The target was 50S ribosomal protein L11 methyltransferase from the Bacteroidota/Chlorobiota group, possibly a single domain of it: MAHDTTEIYVRGLTEEDAADWLREAFDGLEKVQDAPIVTYEGQYEGDTVPVQITEQVRNRPYTSVWFNAPDLPWGSVSECARAAHEALGAEVLCYLDQPEEPWLILRVAGGEAERVDERTLDDF

The starting design was an 88-residue minibinder: SLEELIEALIEISRKVIADIEDKEKSKEYLKEAKELIEEELEEEPSPSLEFVESLIDKVEDMIDNGDYDAVKIRKLFNQALRVAKSLA

The two are predicted to dock like this:
């Protein structure tokens, strides 16, 4: 079963700033769809990487950046979240996908990472 | 409204995952989600909302089959939320 997708949530991220960041990570980044969901495609090591950007997801302040490909410049969702935080300076959340702890989130903010339960995040 | 549907889906996703092995409770929560989606569809037809409902149906099918993969169910709900938000 394919589960090779990566999703991060970036506080306050605009589509423009997301695209600027993605151009640093991928070659030939191009917007391929504006509606119903904003979608870009970039190239990484010869493979097309579709990326969906959805602003104000869930309880609003976060933008979802969803990578629909198994091979990415980051070795894990955690490394993707840390890279995004370093590049953008914004709070980044990602699920750690632990079967026994489905609520477990890595919160990257202020140059630090902490593990939190999703249900303690009032804005998510 | 779409905003109310989104808020409800967040809460419903948490309740379903918390009671994932209790088929009666989890299916009751999924029924609630589908009713809310149908209310929105009655106000305005939407292929995207029909797709959202199909994602909820996939979650229900997993539970019916004893496939209690909480991570996959959470991902289906988050996909539903992304699609619903794109309409708002």
């Amino acid at each position: 079963m394919a589960h090779d997708t990566t999703e991060i949530y970036v506080r306050g991220l605009t589509e423009e700033d997301a695209a600027d960041w993605l151009r640093e990570a991928f070659d030939g980044l191009e917007k391929v769809q504006d509606a119903p969901i904003v979608t870009y495609e970039g190239q990484y090591e010869g493979d097309t990487v579709p990326v969906q950007i959805t602003e104000q997801v869930r309880n609003r302040p976060y933008t979802s950046v969803w990578f629909n490909a198994p091979d990415l410049p980051w070795g894990s969702v955690s490394e993707c979240a840390r890279a995004a935080h370093e590049a953008l300076g914004a709070e980044v959340l990602c699920y750690l996908d632990q079967p026994e702890e489905p609520w477990l989130i890595l919160r990257v903010a202020g140059g630090e990472a902490e593990r939190v339960d999703e249900r303690t995040l009032d804005d998510f | 409204s779409l905003e109310e549907l989104i808020e409800a889906l967040i809460e419903i996703s948490r309740k379903v995952i918390a009671d994932i092995e209790d088929k009666e409770k989890s299916k009751e929560y999924l029924k609630e989600a589908k009713e809310l989606i149908e209310e929105e569809l009655e106000e305005e037809p939407s292929p995207s909302l029909e797709f959202v409902e199909s994602l909820i149906d996939k979650v229900e099918d997993m539970i019916d089959n004893g496939d209690y993969d909480a991570v996959k169910i959470r991902k289906l709900f988050n996909q539903a939320l992304r699609v619903a938000k794109s309409l708002a």

The site spanned target strands bearing E7, Y9, W66 and Y95, loops containing R58, R60, D97, P102 and W103, and the helical residue E118. The binder's helix 1 lay against the target's R58, R60, W103 and E118, while helix 4 crossed the strands and offered positive side chains to the target's D97 and E7. All structures and effects on binding described here were computed rather than measured.

Round 1 changed V to R at position 71, in helix 4. Predicted binding went sharply downward. The valine had rested against the target's D97. Although arginine could in principle pair with that carboxylate, the variant could not be placed reliably on the target, and the starting design remained the parent sequence.

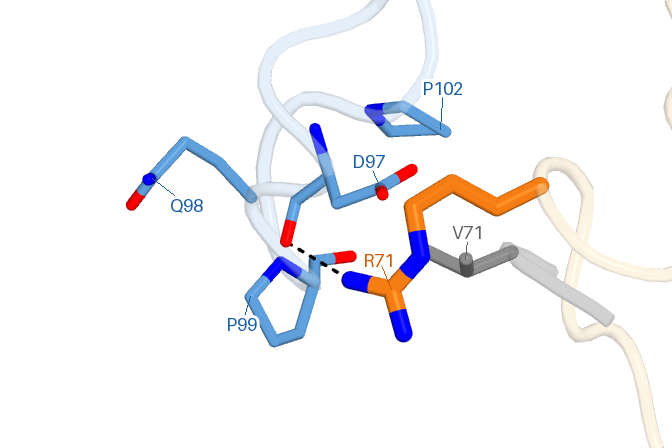
V to R at position 71, with the old side chain gray, the new one orange, and target residues D97, Q98, P99 and P102 blue. Each close-up shows one of several predicted models, with close polar atoms joined by dashes; the text follows the consensus of the predictions, so the two can differ.

Round 2 changed K to H at position 85, in helix 4. This variant was expected to bind about as well as the parent sequence. Lysine had contacted the target's T54, Q56 and V57. Histidine lay against V57 and R58, kept the hydrogen bond to the Q56 backbone and added one to the R58 backbone. Gains and losses perhaps cancelled, and lysine stayed.

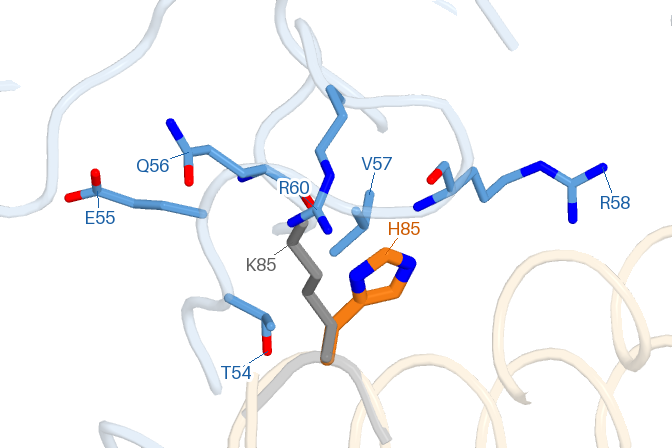
K to H at position 85, beside target residues T54, Q56, V57 and R58.

Round 3 combined I to L at position 10 and S to M at position 13, in helix 1, with N to H at position 78, in helix 4. The prediction was better binding. L10 still lay against the target's R58, and M13 made no lasting contact. H78 kept the asparagine's hydrogen bond to target Y9 and traded the one to R58 for contact with Y95, plausibly because its ring suited that aromatic surface. The binder's E7 also gained a salt bridge to target R60. No edit could be credited alone, and all three entered the parent sequence.

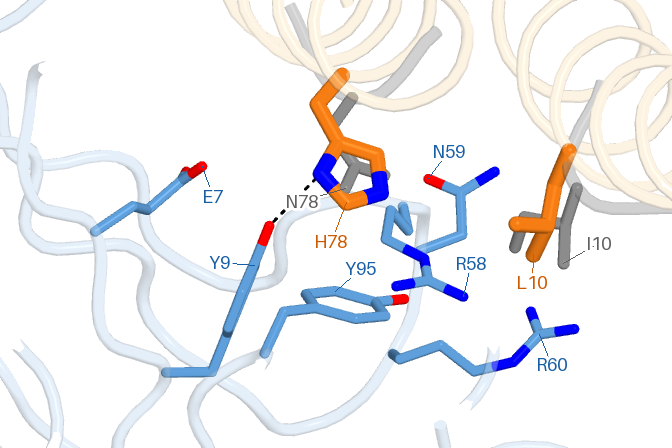
N to H at position 78 and I to L at position 10, with target residues Y9, R58 and Y95.

Round 4 changed E to L at position 7, R to F at position 14 and R to Y at position 74. Modelled binding fell steeply. The old side chains had formed salt bridges with the target's R60, E118 and D97, respectively. Their uncharged replacements could form none, which may explain why no credible complex emerged.

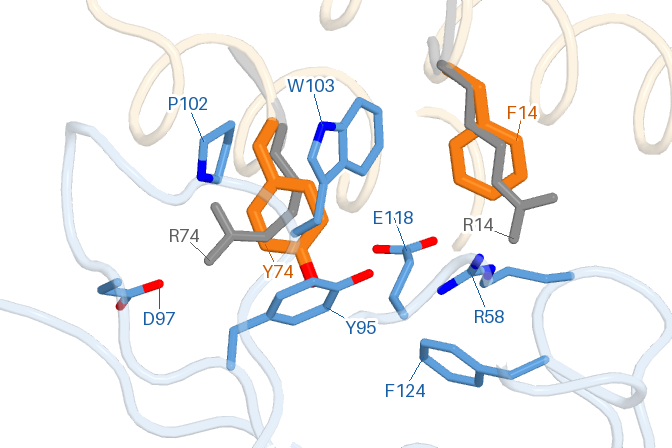
R to F at position 14 and R to Y at position 74, overlaid on the earlier pose near target residues D97, W103 and E118.

Round 5 changed R to W at position 74. The variant was expected to bind far less tightly than the parent sequence. Tryptophan kept the contact with target Y95 and reached P102 and W103, but the D97 salt bridge disappeared, as did some helix 1 contacts with R58 and N59. Extra aromatic surface apparently could not replace the charge pair.

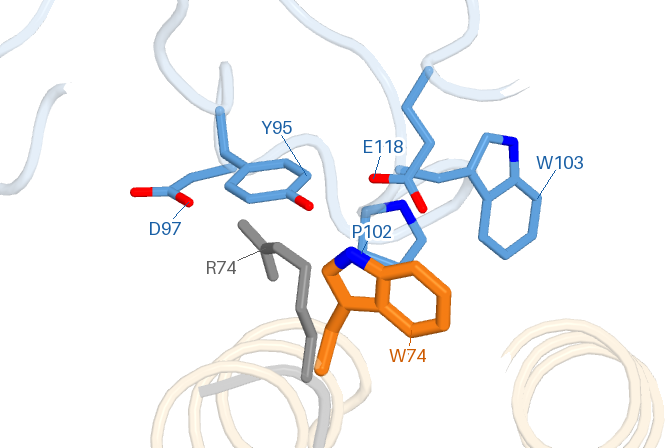
R to W at position 74, among target residues Y95, D97, P102 and W103.

Round 6 changed I to W at position 17, in helix 1. The computed verdict was far worse. Isoleucine had fitted against the target's P102 and W103, whereas the variant had no dependable binding geometry. The indole may have been too bulky for that spot.

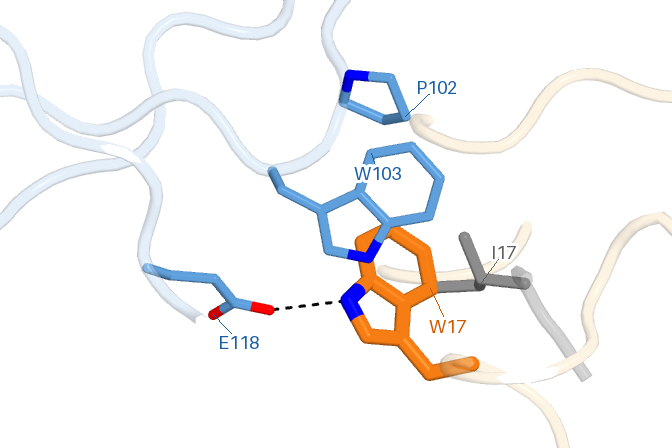
I to W at position 17, near target residues P102, W103 and E118.

Round 7 changed E to K at position 3, I to E at position 17 and L to A at position 81. Predicted binding dropped a long way. In the parent sequence, the E3 backbone had bonded to target N59, I17 had met P102 and W103, and L81 had leaned on R58. The variant's placement was uncertain, so lost nonpolar packing was only a possible cause.

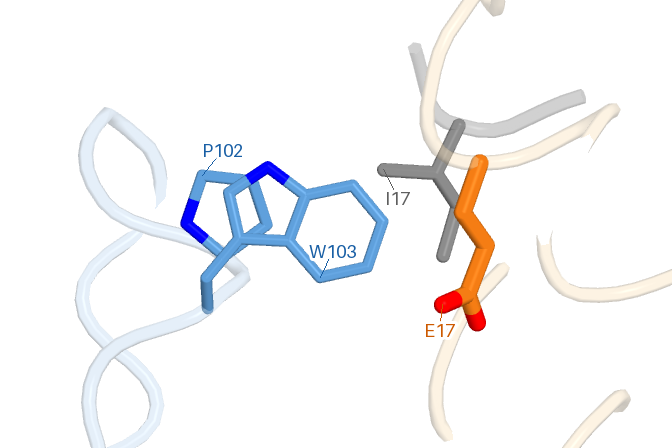
I to E at position 17, overlaid on the earlier pose beside target residues P102 and W103.

Round 8 paired V to R at position 71 with R to S at position 82, both in helix 4. Weaker binding than the parent sequence's was expected. Here R71 formed a salt bridge with target D97 and reached H3 and T5. S82 bonded to the target's E55 backbone, but gave up the arginine's salt bridge to target E7 and its contact with W66. The binder shifted, and its new contacts seemingly failed to repay the losses.

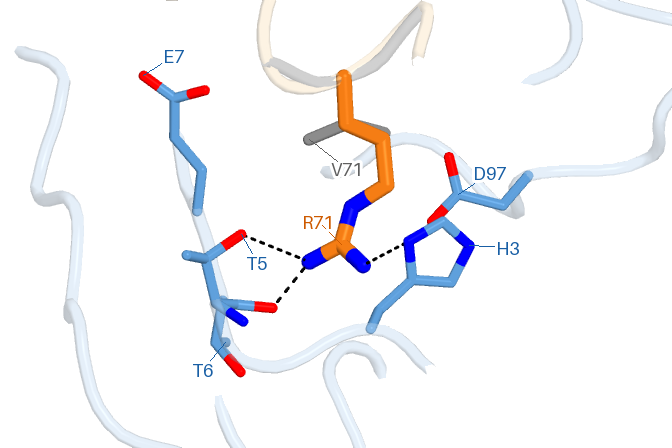
V to R at position 71, with the old binder overlaid on the new pose near target residues H3, T5 and D97.

Round 9 changed L to Y at position 10, Q to E at position 79 and K to R at position 85. The prediction came out worse. Y10 kept contact with target R58 and added a hydrogen bond to E118, while E79 only grazed the target's N terminus. R85 lay against target I37, abandoning the lysine's contacts with T54, Q56 and N59. The binder's I6 also lost R58 and N59, suggesting a looser hold on that loop.

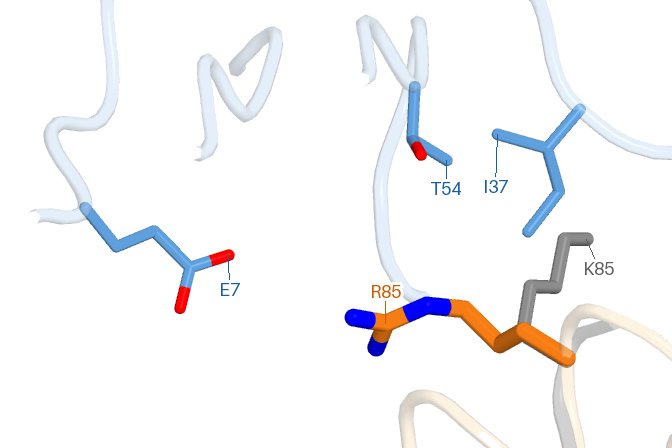
K to R at position 85, with the old binder overlaid on the new pose near target residues E7, I37 and T54.

Round 10 changed R to Y at position 74 and R to W at position 82. The direction of computed binding was steeply downward. The binder adopted a different pose, with Y74 hydrogen-bonded to target E118 and W82 spread across Y9, T54, S64 and their neighbours. Extensive as these contacts were, the salt bridges to target D97 and E7 were gone, which probably mattered more.

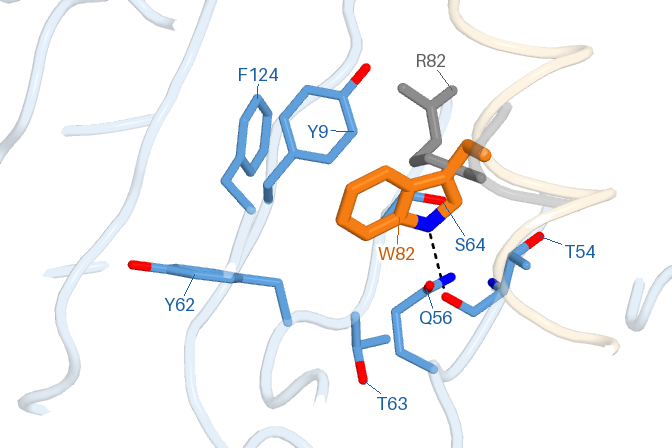
R to W at position 82, with the old binder overlaid on the new pose near target residues Y9, T54, Q56 and S64.

Round 11 changed S to W at position 86, near the end of helix 4. The variant was predicted to bind less tightly than the parent sequence. Serine had touched the target's P36 and I37. Tryptophan contacted P36 and bonded to its backbone but lost I37, so a small residue may have fitted this loop better.

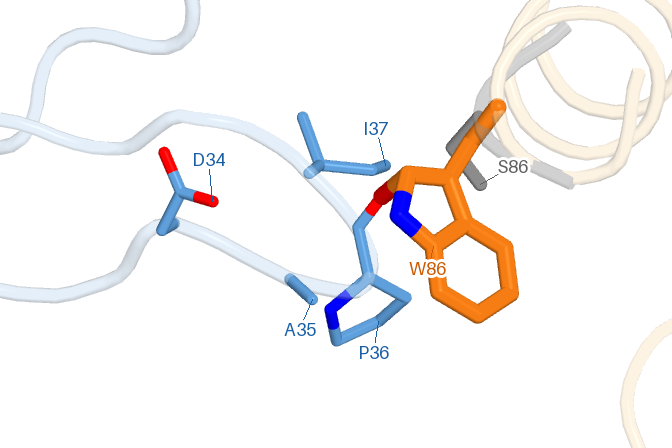
S to W at position 86, beside target residues D34, A35, P36 and I37.

Round 12 changed R to V at position 14, A to F at position 70 and V to R at position 71. The modelled result was far worse. V14 touched target R119 but lost the arginine's links to W103, E118 and F124. F70 extended from target P102 to D97 and P99. R71 gained a salt bridge to D97 while the binder's K75 lost its own, so the added charge appeared merely to exchange one partner for another.

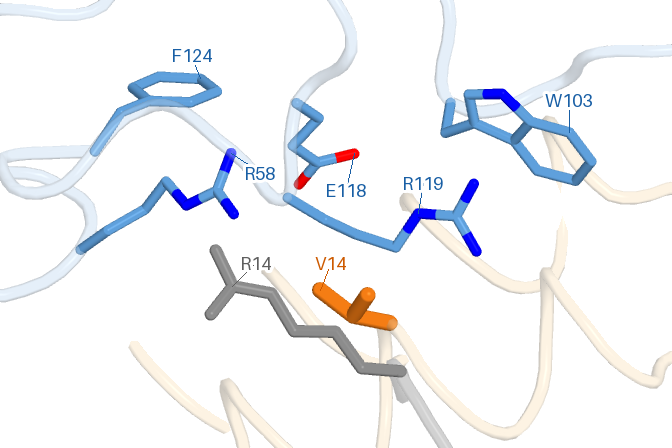
R to V at position 14, with target residues W103, E118, R119 and F124.

Round 13 changed K to L at position 75 and H to A at position 78. Predicted binding moved strongly downward. The edits removed side chains that had paired with target D97, hydrogen-bonded to Y9 and rested on Y95. No trustworthy pose remained, and the two edits' contributions could not be separated.

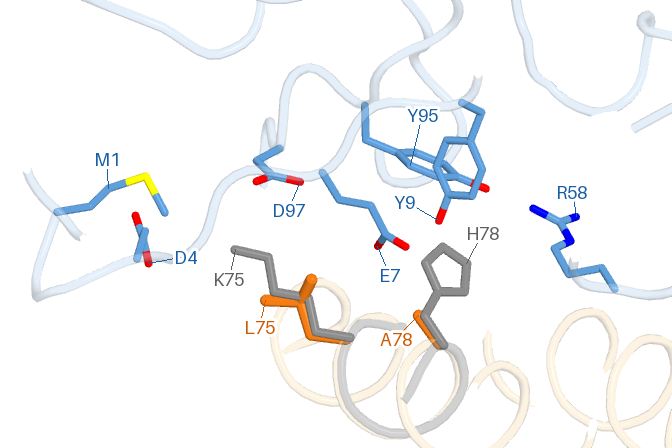
K to L at position 75 and H to A at position 78, overlaid on the earlier pose near target residues Y9, Y95 and D97.

Round 14 changed E to D at position 3, early in helix 1. The variant was expected to bind more tightly than the parent sequence. Both residues hydrogen-bonded to target N59 through their own backbone, so the contacts did not explain the advantage of the shorter acid. D3 was carried forward.

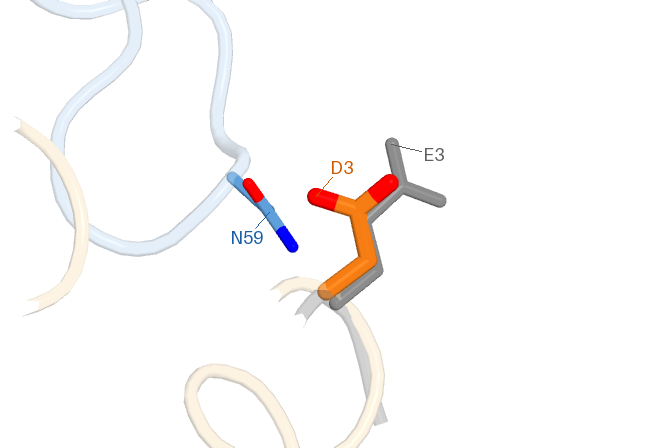
E to D at position 3, beside target residue N59.

Round 15 changed E to H at position 7, L to V at position 10 and K to L at position 85. The prediction was far worse binding. H7 only brushed target R60, where glutamate had made a salt bridge, while V10 still met R58. L85 kept target T54 but lost Q56 and the hydrogen bond to N59. The missing polar interactions were a likely cost.

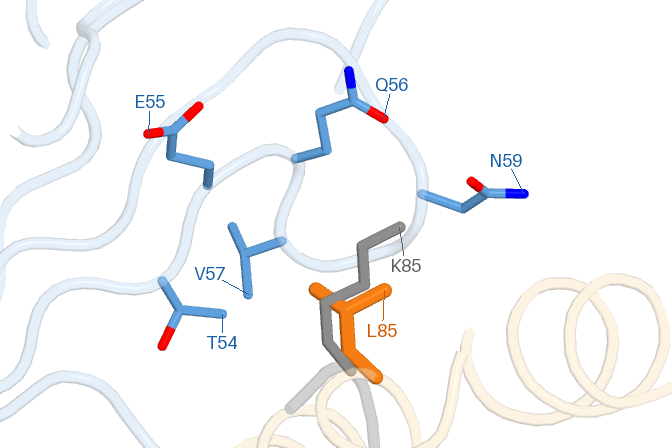
K to L at position 85, with target residues T54, Q56 and N59.

Round 16 changed I to N at position 17, S to Q at position 48, in helix 3, and L to P at position 81. Computed binding declined sharply. N17 and P81 made no stable target contacts, and the binder sat differently, with Q48 reaching the target's E100 backbone and P102. Proline, which lacks a backbone amide hydrogen, may also have disturbed helix 4.

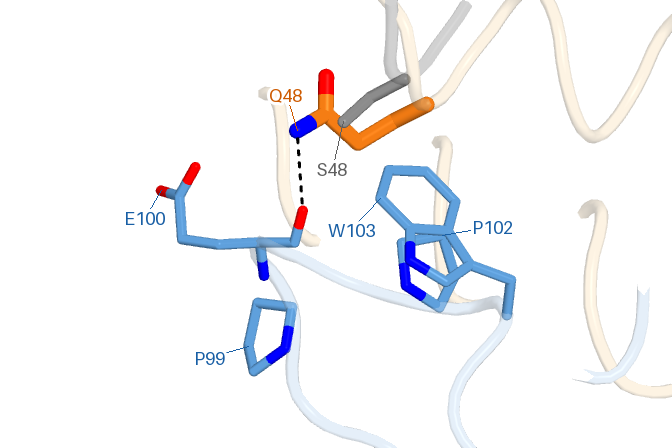
S to Q at position 48, with the old binder overlaid on the new pose near target residues E100 and P102.

Round 17 changed R to K at position 74 and L to A at position 81. The variant was expected to bind much less tightly than the parent sequence. K74 touched target Y95 and bonded to the P102 backbone, but lost the D97 salt bridge despite keeping the charge. A81 lost the leucine's contact with target R58. Arginine's reach, leucine's bulk or both may have been needed.

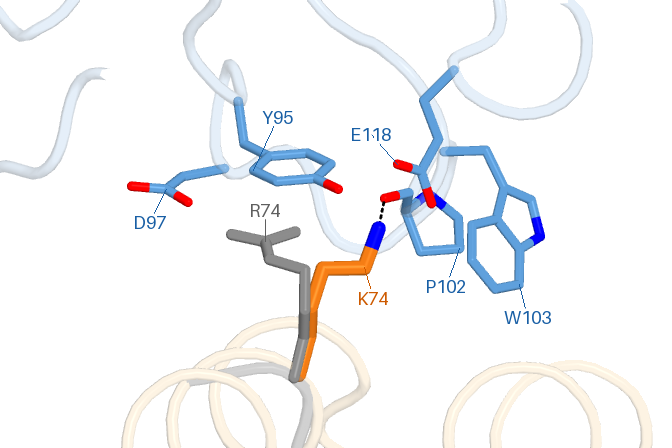
R to K at position 74, among target residues Y95, D97 and P102.

Round 18 changed R to Y at position 14 and S to A at position 26, in helix 2. The computed verdict was better. R14 had paired with target E118 but sat near the like charges of R58 and R60. Y14 hydrogen-bonded to both R58 and E118 and lay against W103, E118 and R119, plausibly relieving repulsion while keeping a polar link. The binder's M13 and R74 also gained contact with W103. Position 26 had no persistent target contact before or after, making tyrosine the likelier cause, though it was not tested alone. Both edits were kept.

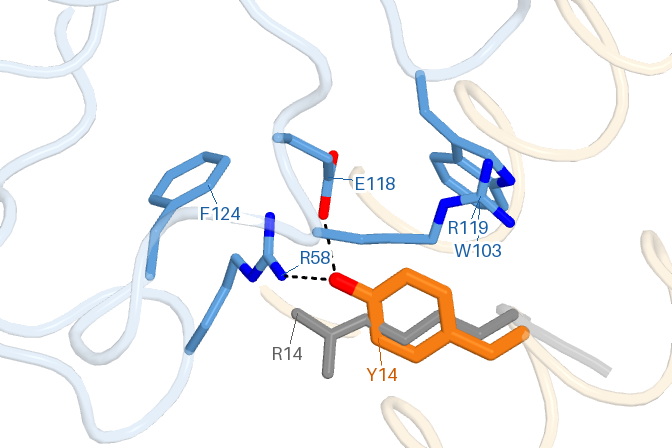
R to Y at position 14, with target residues R58, W103, E118 and R119.

The best design overall carried D3, L10, M13, Y14, A26 and H78, and was predicted, with a confident interface, to bind far better than the start: SLDELIEALLEIMYKVIADIEDKEKAKEYLKEAKELIEEELEEEPSPSLEFVESLIDKVEDMIDNGDYDAVKIRKLFHQALRVAKSLA

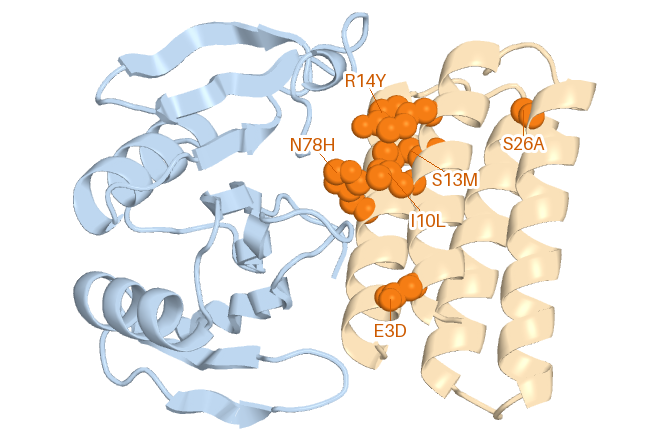
The whole final complex, with the target pale blue, the binder pale orange and the side chains that differ from the start as orange spheres.

Taken together, the predictions favored a helix 4 that met the target's acids with positive side chains: R74 and K75 for target D97, and R82 for target E7. Around these, they favored histidine at position 78 against target Y9 and Y95, valine at 71, leucine at 81 against R58, and a small serine at 86 beside P36 and I37. Position 85 accepted lysine or histidine.

On helix 1, the predictions favored aliphatic residues at positions 6 and 10 along target R58, glutamate at 7 opposite R60, and methionine at 13 and isoleucine at 17 against W103. Tyrosine at 14 suited the mixed charges of R58 and E118, and aspartate was preferred to glutamate at 3. Several of these preferences rested only on contacts or combined edits. The clearest things to avoid, each predicted to weaken binding on its own, were tryptophan at 17, 74 or 86 and arginine at 71. Every variant that gave up a helix 4 salt bridge also had weaker predicted binding, even when it gained contacts elsewhere.